The target is a GreA/GreB family elongation factor from Shewanella.

Target sequence: MLLDKAAIFAVISDQLRLLTQVAIAAANQAHETATHSETVARSKYETFGLEAAYLAHGQAQRVADCKAAEGMFDALKIRDFTENDAIDYGAVVIVCDCEERAQLLLIGPAAGGVRVKLPLSVAELPQELDELMVITPSSPLGSALMGRYQDDEVVIHICGEPKQYVVLWIG

Starting binder sequence: QPRLSPAERAHFREAFARYRRLRRNPNPSALDLLIIKRIRRRLRRDFAELGIEGFDEIMAAVDAEADAQ

A model of the two together, with the target as the first chain:
Amino acid sequence: MLLDKAAIFAVISDQLRLLTQVAIAAANQAHETATHSETVARSKYETFGLEAAYLAHGQAQRVADCKAAEGMFDALKIRDFTENDAIDYGAVVIVCDCEERAQLLLIGPAAGGVRVKLPLSVAELPQELDELMVITPSSPLGSALMGRYQDDEVVIHICGEPKQYVVLWIG
Amino acid sequence: QPRLSPAERAHFREAFARYRRLRRNPNPSALDLLIIKRIRRRLRRDFAELGIEGFDEIMAAVDAEADAQ
């Protein structure tokens, strides 16, 4: 299977930039509310002002977190992986459970849970795998996959039940 | 050929049953092909670890049977 990893990383970076812009818009809204509630807080409903200031601070922190994730992905060196390589940051991985349900994953340094749709031009992948999810080693599956090879089996526990995955492909 | 334990026989029975089921599909998806390839590689490794010879001949027979259906 053939991957255009530069294009895949570009799709991910574009999604992260969009999430940053959404976070900035939310922060601007919270800041505007906090500025208005300074007048309300001086009247006698100081709780509105404090809640708005708290929300503005939380949104500013979210903007910083989103920008940090962009930076970590932009700094990640793009490389190709083969069947002889251990899974590491930047690897694209197809895993399959015991019911033959597959997932398309990228091992990322940040932004776990982010999902992107891949256009057909970026990858020769199974048609049913048109969505890629970023996972990180902080998750049970991401942790279990780090250092593994194609064909390896990993077991994680979900709600106390063992769940087995096999590594079908690494790229 | 080495003698297999009951657990080893059950393992191979299940693996070959799964392989045959997937091979019977006349229109396999690209995902089906990946799963088939992985099962085949696992079986090759298992034969080697247990000292079982004739993997290529056995798989050729299994593939021919599936193709005839």

Every structure and binding effect described here is computed, not measured.

The binder's R42, in its second helix, forms a salt bridge with the target's E153. Does R42N do anything to binding at all?

Prediction: Yes, it weakens it sharply. The variant finds no reliable placement on the target. Asparagine is short, uncharged and poorly suited to helices, so the damage may go beyond the salt bridge. The starting sequence remains the working design, the best so far and the base for each new variant.

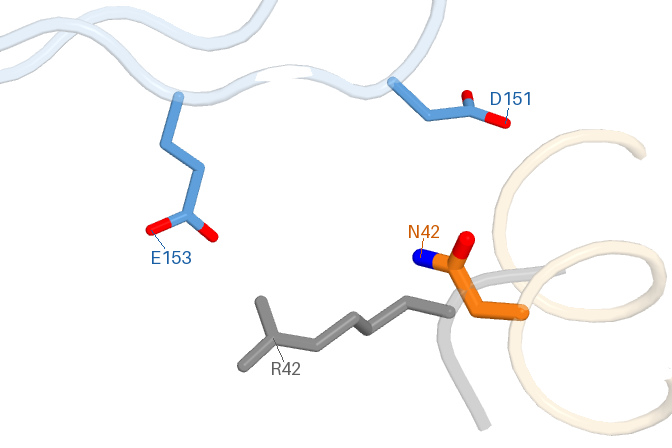
R42N near target D151 and E153, with the old side chain gray, the new one orange and target residues blue. Dashes in these pictures mark polar contacts in a single prediction; the text goes by what most predictions agree on, which may be fewer bonds.

In the binder's first helix, R18 rests against the target's E100 and pairs with its charge. Is the R18M variant likely to gain or lose affinity?

Prediction: Likely to lose affinity. Methionine still lies against E100 but cannot form a salt bridge, which suggests that the positive charge matters here. R18 stays.

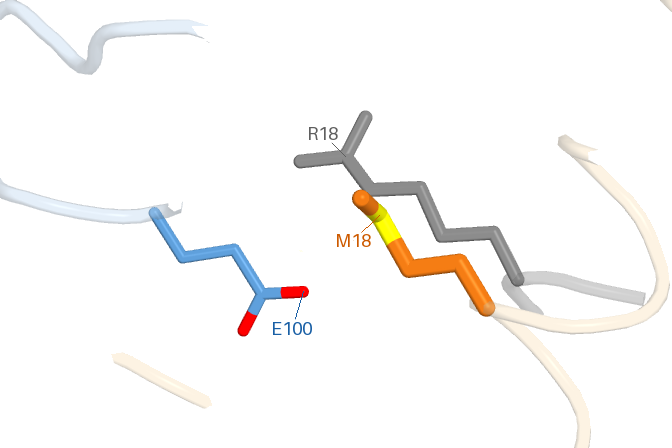
R18M beside target E100.

Suppose someone swapped in R42K, changing the binder's partner for target E153. Would that be an upgrade for binding?

Prediction: No, more of a wash. Lysine makes no lasting contact with the target, so this salt bridge appears dispensable. Unlike asparagine, lysine keeps the positive charge and suits a helix, and either could explain the difference. The working design keeps R42.

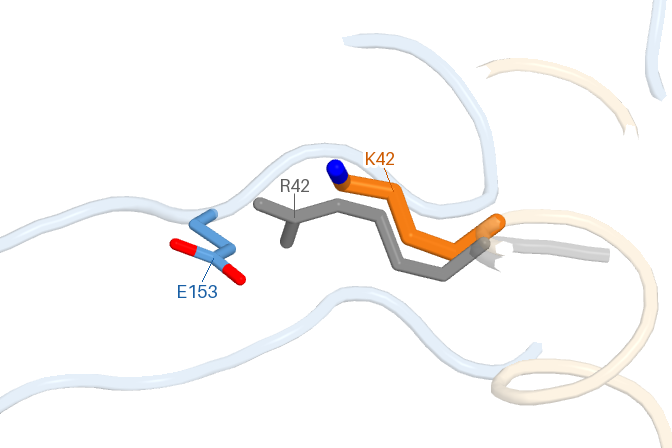
R42K beside target E153.

In the second helix, binder L31 sits against the target's A102 and P126. Binder R38 lies along target D151, V166 and L168, hydrogen bonds to the D151 backbone and forms a salt bridge with E153. True or false: L31T/R38H would favor binding.

Prediction: True, and by a wide margin. T31 stays against A102 and hydrogen bonds to target E128 through both backbone and side chain. H38 gives up the salt bridge but keeps the packing and hydrogen bonds to D151.

Nearby, the backbone of binder A30 also bonds to E128, and binder L34 moves from target M1 to the hydrophobic I94 and L168. The shorter side chains may let the helix seat better, though neither mutation can be credited alone. This becomes the working design.

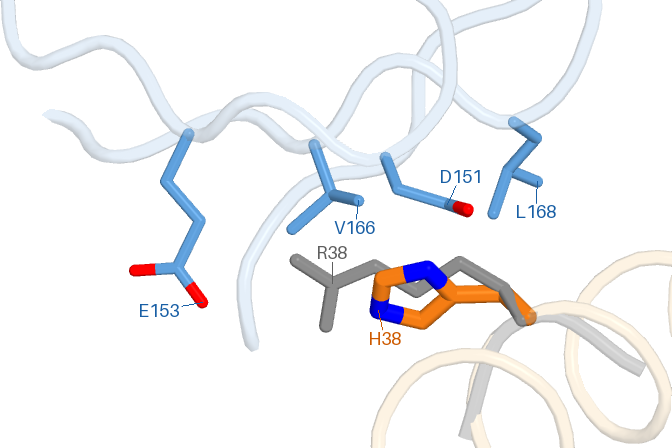
R38H among target D151, E153, V166 and L168.

Binder T31 now hydrogen bonds to target E128, and H38 to target D151. Would T31M/H38I leave the binder holding the target any differently?

Prediction: Yes, far more weakly. No convincing bound arrangement emerges. Both replacements are hydrophobic and cannot donate side-chain hydrogen bonds to those acidic residues. That is a plausible cause, but the blame cannot be divided between them. T31 and H38 stay.

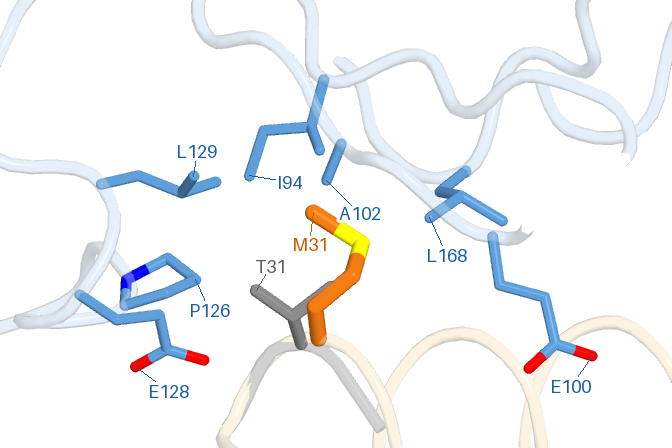
T31M laid onto the earlier design's pose, near target residues including A102, P126 and E128.

Binder R18 pairs with target E100, while S29, in the loop before the second helix, hydrogen bonds to target E128. Does R18L/S29G do anything to binding?

Prediction: Yes, it weakens it. L18 only grazes E100, G29 has no stable contact, and binder L34 picks up target M1 again. The loss fits the earlier cost of removing the charge at 18, though the missing serine hydroxyl may contribute. Neither mutation is kept.

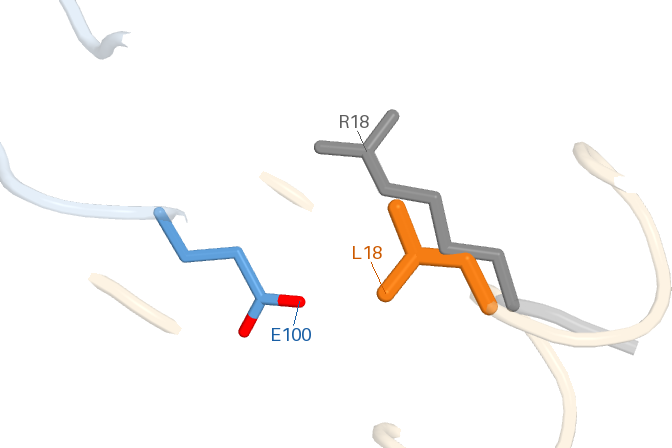
R18L beside target E100.

Binder T31 touches the target's A102 and hydrogen bonds to E128. Is T31H, on its own, likely to gain or lose affinity?

Prediction: Likely to lose a great deal. The contacts do not explain this, since histidine keeps those interactions and adds a hydrogen bond to the target's E100 backbone. Its ring may fit less comfortably than the compact threonine, which is retained.

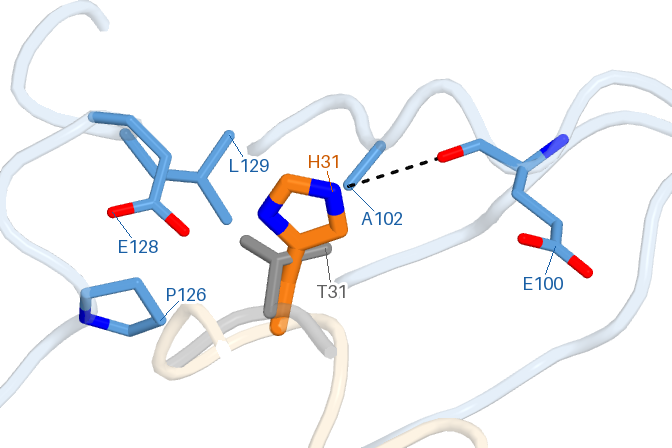
T31H near target E100, A102, P126, E128 and L129.

In the second helix, binder R41 leans on target Q150 and D151, forms a salt bridge with D151 and hydrogen bonds to the L168 backbone. Suppose someone swapped in R41K. Would that be an upgrade?

Prediction: No, a downgrade. Lysine forms salt bridges with target D151 and E83 but loses the packing and the backbone bond. Charge alone seems insufficient here, perhaps because arginine's broad, flat tip can pack and donate hydrogen bonds in several directions. R41 stays.

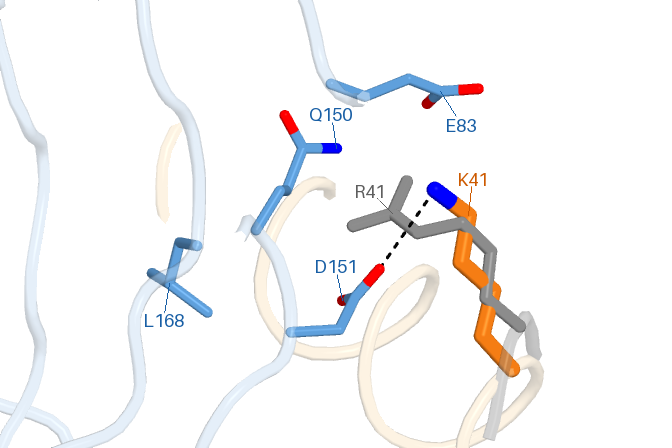
R41K near target E83, Q150, D151 and L168.

At the start of the second helix, binder A30 touches target P126 and bonds to E128 through its backbone. True or false: A30G would favor binding.

Prediction: True. Glycine gives up the P126 contact but keeps the backbone bond, and binder L34 now reaches the target's W169. A small adjustment at the end of the helix may let that leucine settle further into its hydrophobic patch. A30G joins the working design.

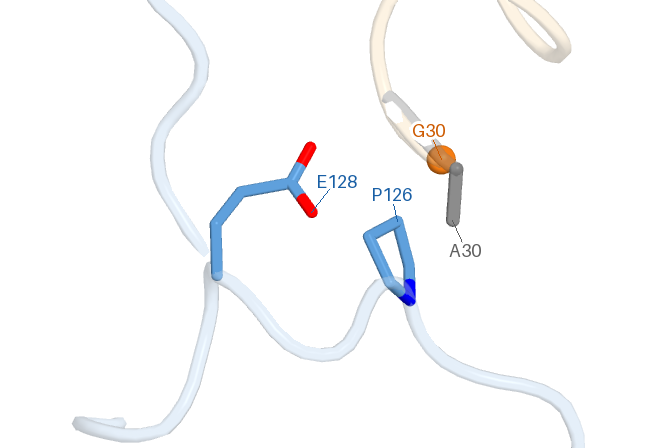
A30G beside target P126 and E128.

Binder S29 and the backbone of G30 both hydrogen bond to target E128. Would S29R/G30Y change how well the binder holds on?

Prediction: No, it binds essentially no differently. R29 lies against E128 and bonds to the target's E100 backbone. Y30 keeps its backbone bond and meets target M1, P126 and L129, but binder L34 loses P126 and W169. The gains and losses may cancel, and there is evidently room for a large residue at 30 in this pairing. S29 and G30 stay.

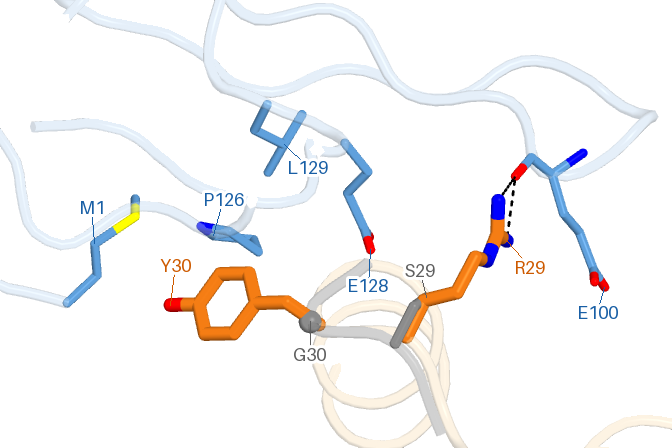
G30Y and S29R near target M1, E100, P126, E128 and L129.

Binder G30 offers its backbone to target E128, and R41 contacts target Q150 and pairs with D151. Does G30S/R41F do anything to binding?

Prediction: Yes, it weakens it. S30 touches target P126 but loses the E128 bond, while F41 rests on D151 without a salt bridge. Binder L34 loses P126, and any relief from binder D32 moving away from the like-charged target E100 is apparently too little. Either mutation could be responsible, and neither is kept.

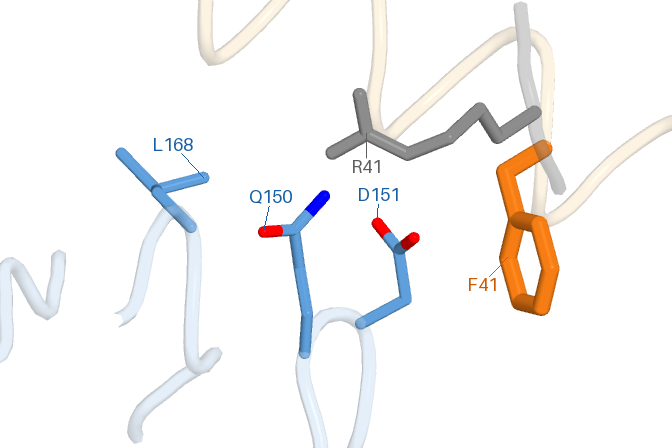
R41F near target Q150, D151 and L168.

Binder L22, in the first helix, only brushes target E100, while L34 nestles among target I94, P126, L168 and W169. Is L22V/L34G likely to gain or lose affinity?

Prediction: Likely to lose heavily. The variant has no well-defined position on the target. L34G is the natural suspect, since glycine leaves the hydrophobic patch uncovered and can loosen the helix, but L22V may also matter. Both leucines remain.

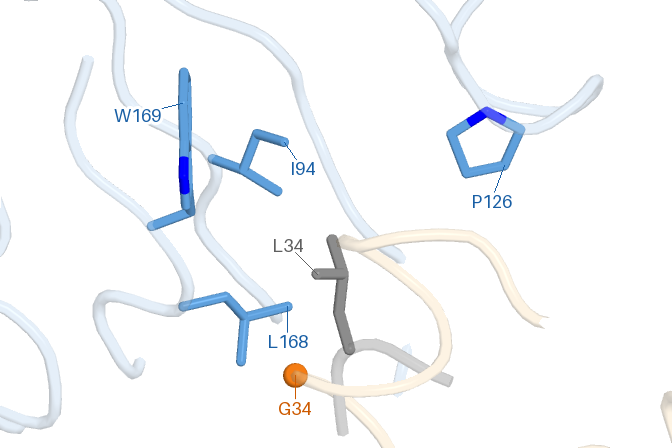
L34G among target I94, P126, L168 and W169.

Binder R42 still pairs with target E153. Suppose R42K were swapped into the current working design. Would it be an upgrade this time?

Prediction: No, a wash again. K42 has no steady partner, while binder R45 forms a salt bridge with target D151. That may compensate, although the same mutation was also neutral before. R42 is retained.

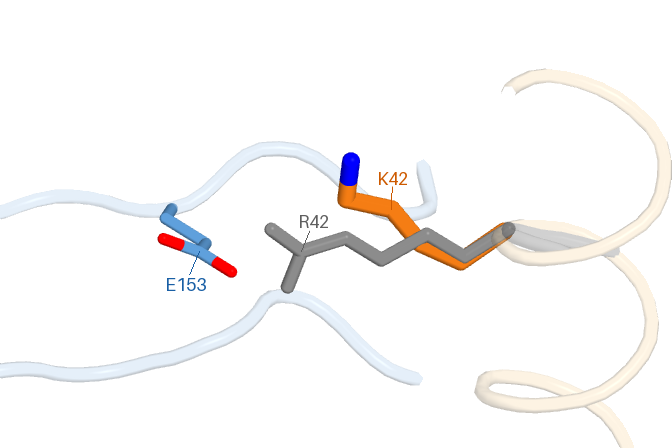
R42K beside target E153.

The binder's loop residue S29 hydrogen bonds to target E128. True or false: S29T would favor binding.

Prediction: False; binding is about the same. Threonine keeps the hydrogen bond and adds some packing against E128. The hydroxyl common to both residues probably does the same job, with little benefit from the extra methyl group. S29 stays.

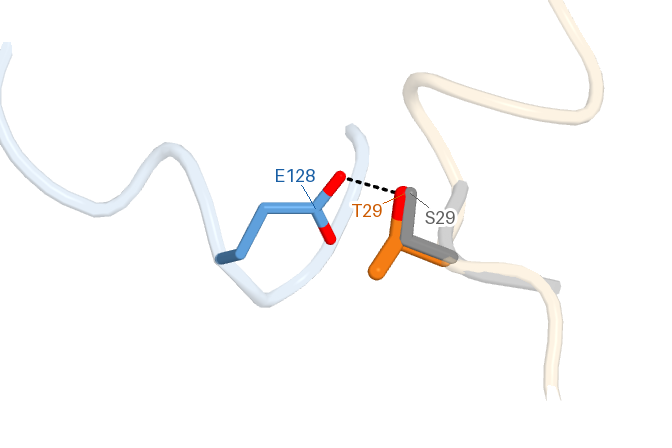
S29T beside target E128.

Farther along the second helix, binder R45 makes only glancing contact with target D151. Would R45K leave the binder attaching any differently?

Prediction: No, essentially no differently. Lysine makes no persistent contact, but there is little to lose and the charge is preserved. This position seems peripheral, and the working design is unchanged.

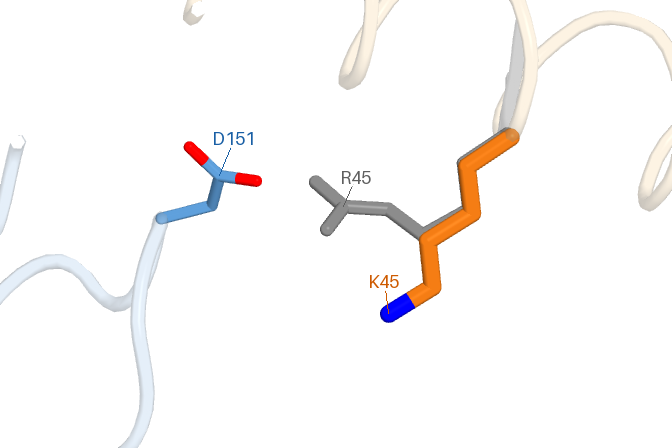
R45K near target D151.

Binder R18 forms a salt bridge with target E100, and S29 hydrogen bonds to target E128. Does R18K/S29T do anything to binding?

Prediction: Not really, it's neutral. K18 keeps both the packing and the salt bridge, and T29 bonds to and rests against E128. Alongside the methionine and leucine variants, this suggests that position 18 needs a positive charge more than arginine specifically. Neither mutation is carried forward.

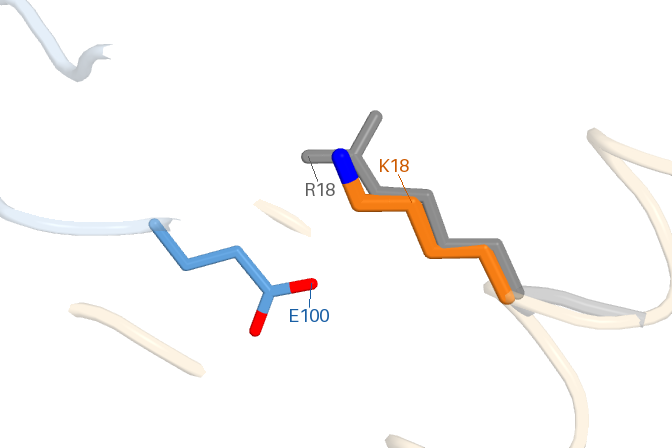
R18K beside target E100.

Binder R41 lies against target Q150 and pairs with D151. Is R41P likely to gain or lose affinity?

Prediction: Likely to lose a lot. Proline hardly reaches D151, and a new salt bridge from binder R45 to target D152 does not make up for it. Proline also lacks the backbone hydrogen a helix needs, so distortion probably compounds the lost contacts. R41 stays.

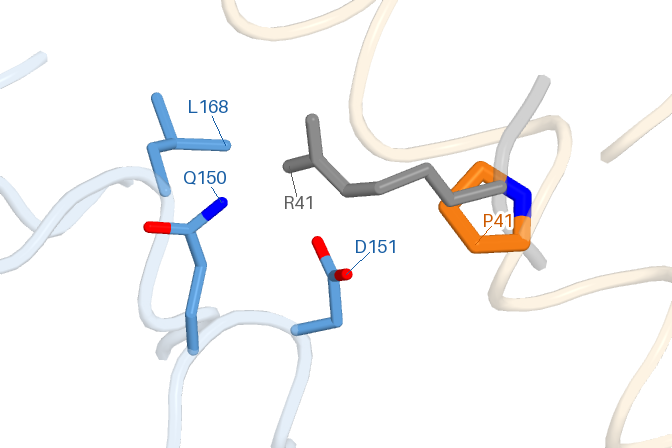
R41P near target Q150, D151 and L168.

The best design overall carries A30G/L31T/R38H. It is predicted to bind far better than the starting design, with a confidently modelled interface.

Final binder sequence: QPRLSPAERAHFREAFARYRRLRRNPNPSGTDLLIIKHIRRRLRRDFAELGIEGFDEIMAAVDAEADAQ

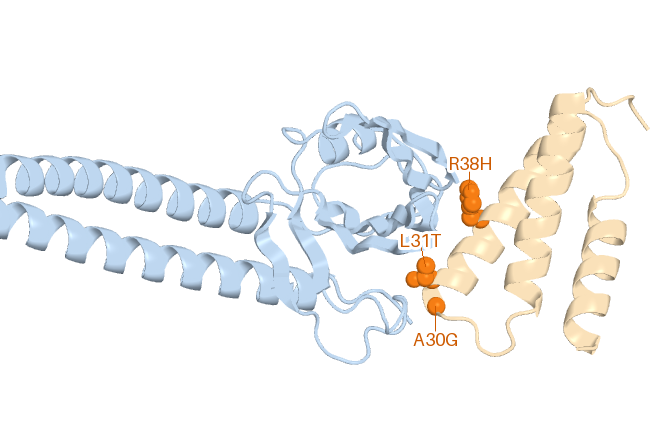
The final complex, with the target pale blue, the binder pale orange and the side chains that differ from the start as orange spheres.

The predictions favor a helix that covers the target's hydrophobic strand residues and offers hydrogen bonds and positive charges to the acidic residues around them. At the center, binder L34 covers target I94, P126, L168 and W169, and I35 meets C96, E100 and L168. Both sites appear suited to hydrophobic side chains, though I35 is never varied and L34 only as part of a pair.

Near the start of that helix, the predictions favor a hydrogen-bonding cluster around target E128: serine or threonine at binder position 29, the backbone of glycine at 30 and a compact threonine at 31. Farther along, they favor histidine at 38, introduced together with T31, and arginine at 41, both facing target D151. Target E100 calls for arginine or lysine at binder position 18 and also pairs with the untested R21. Positions 42 and 45 accept either of those positive residues.

The changes to avoid, by these predictions, are an uncharged residue at 18, histidine at 31, lysine or proline at 41, asparagine at 42, and the paired mutations that make 31 and 38 hydrophobic or shrink 22 and 34. Extra contacts alone are a poor guide, since a variant can add a hydrogen bond and still be predicted to bind much more weakly.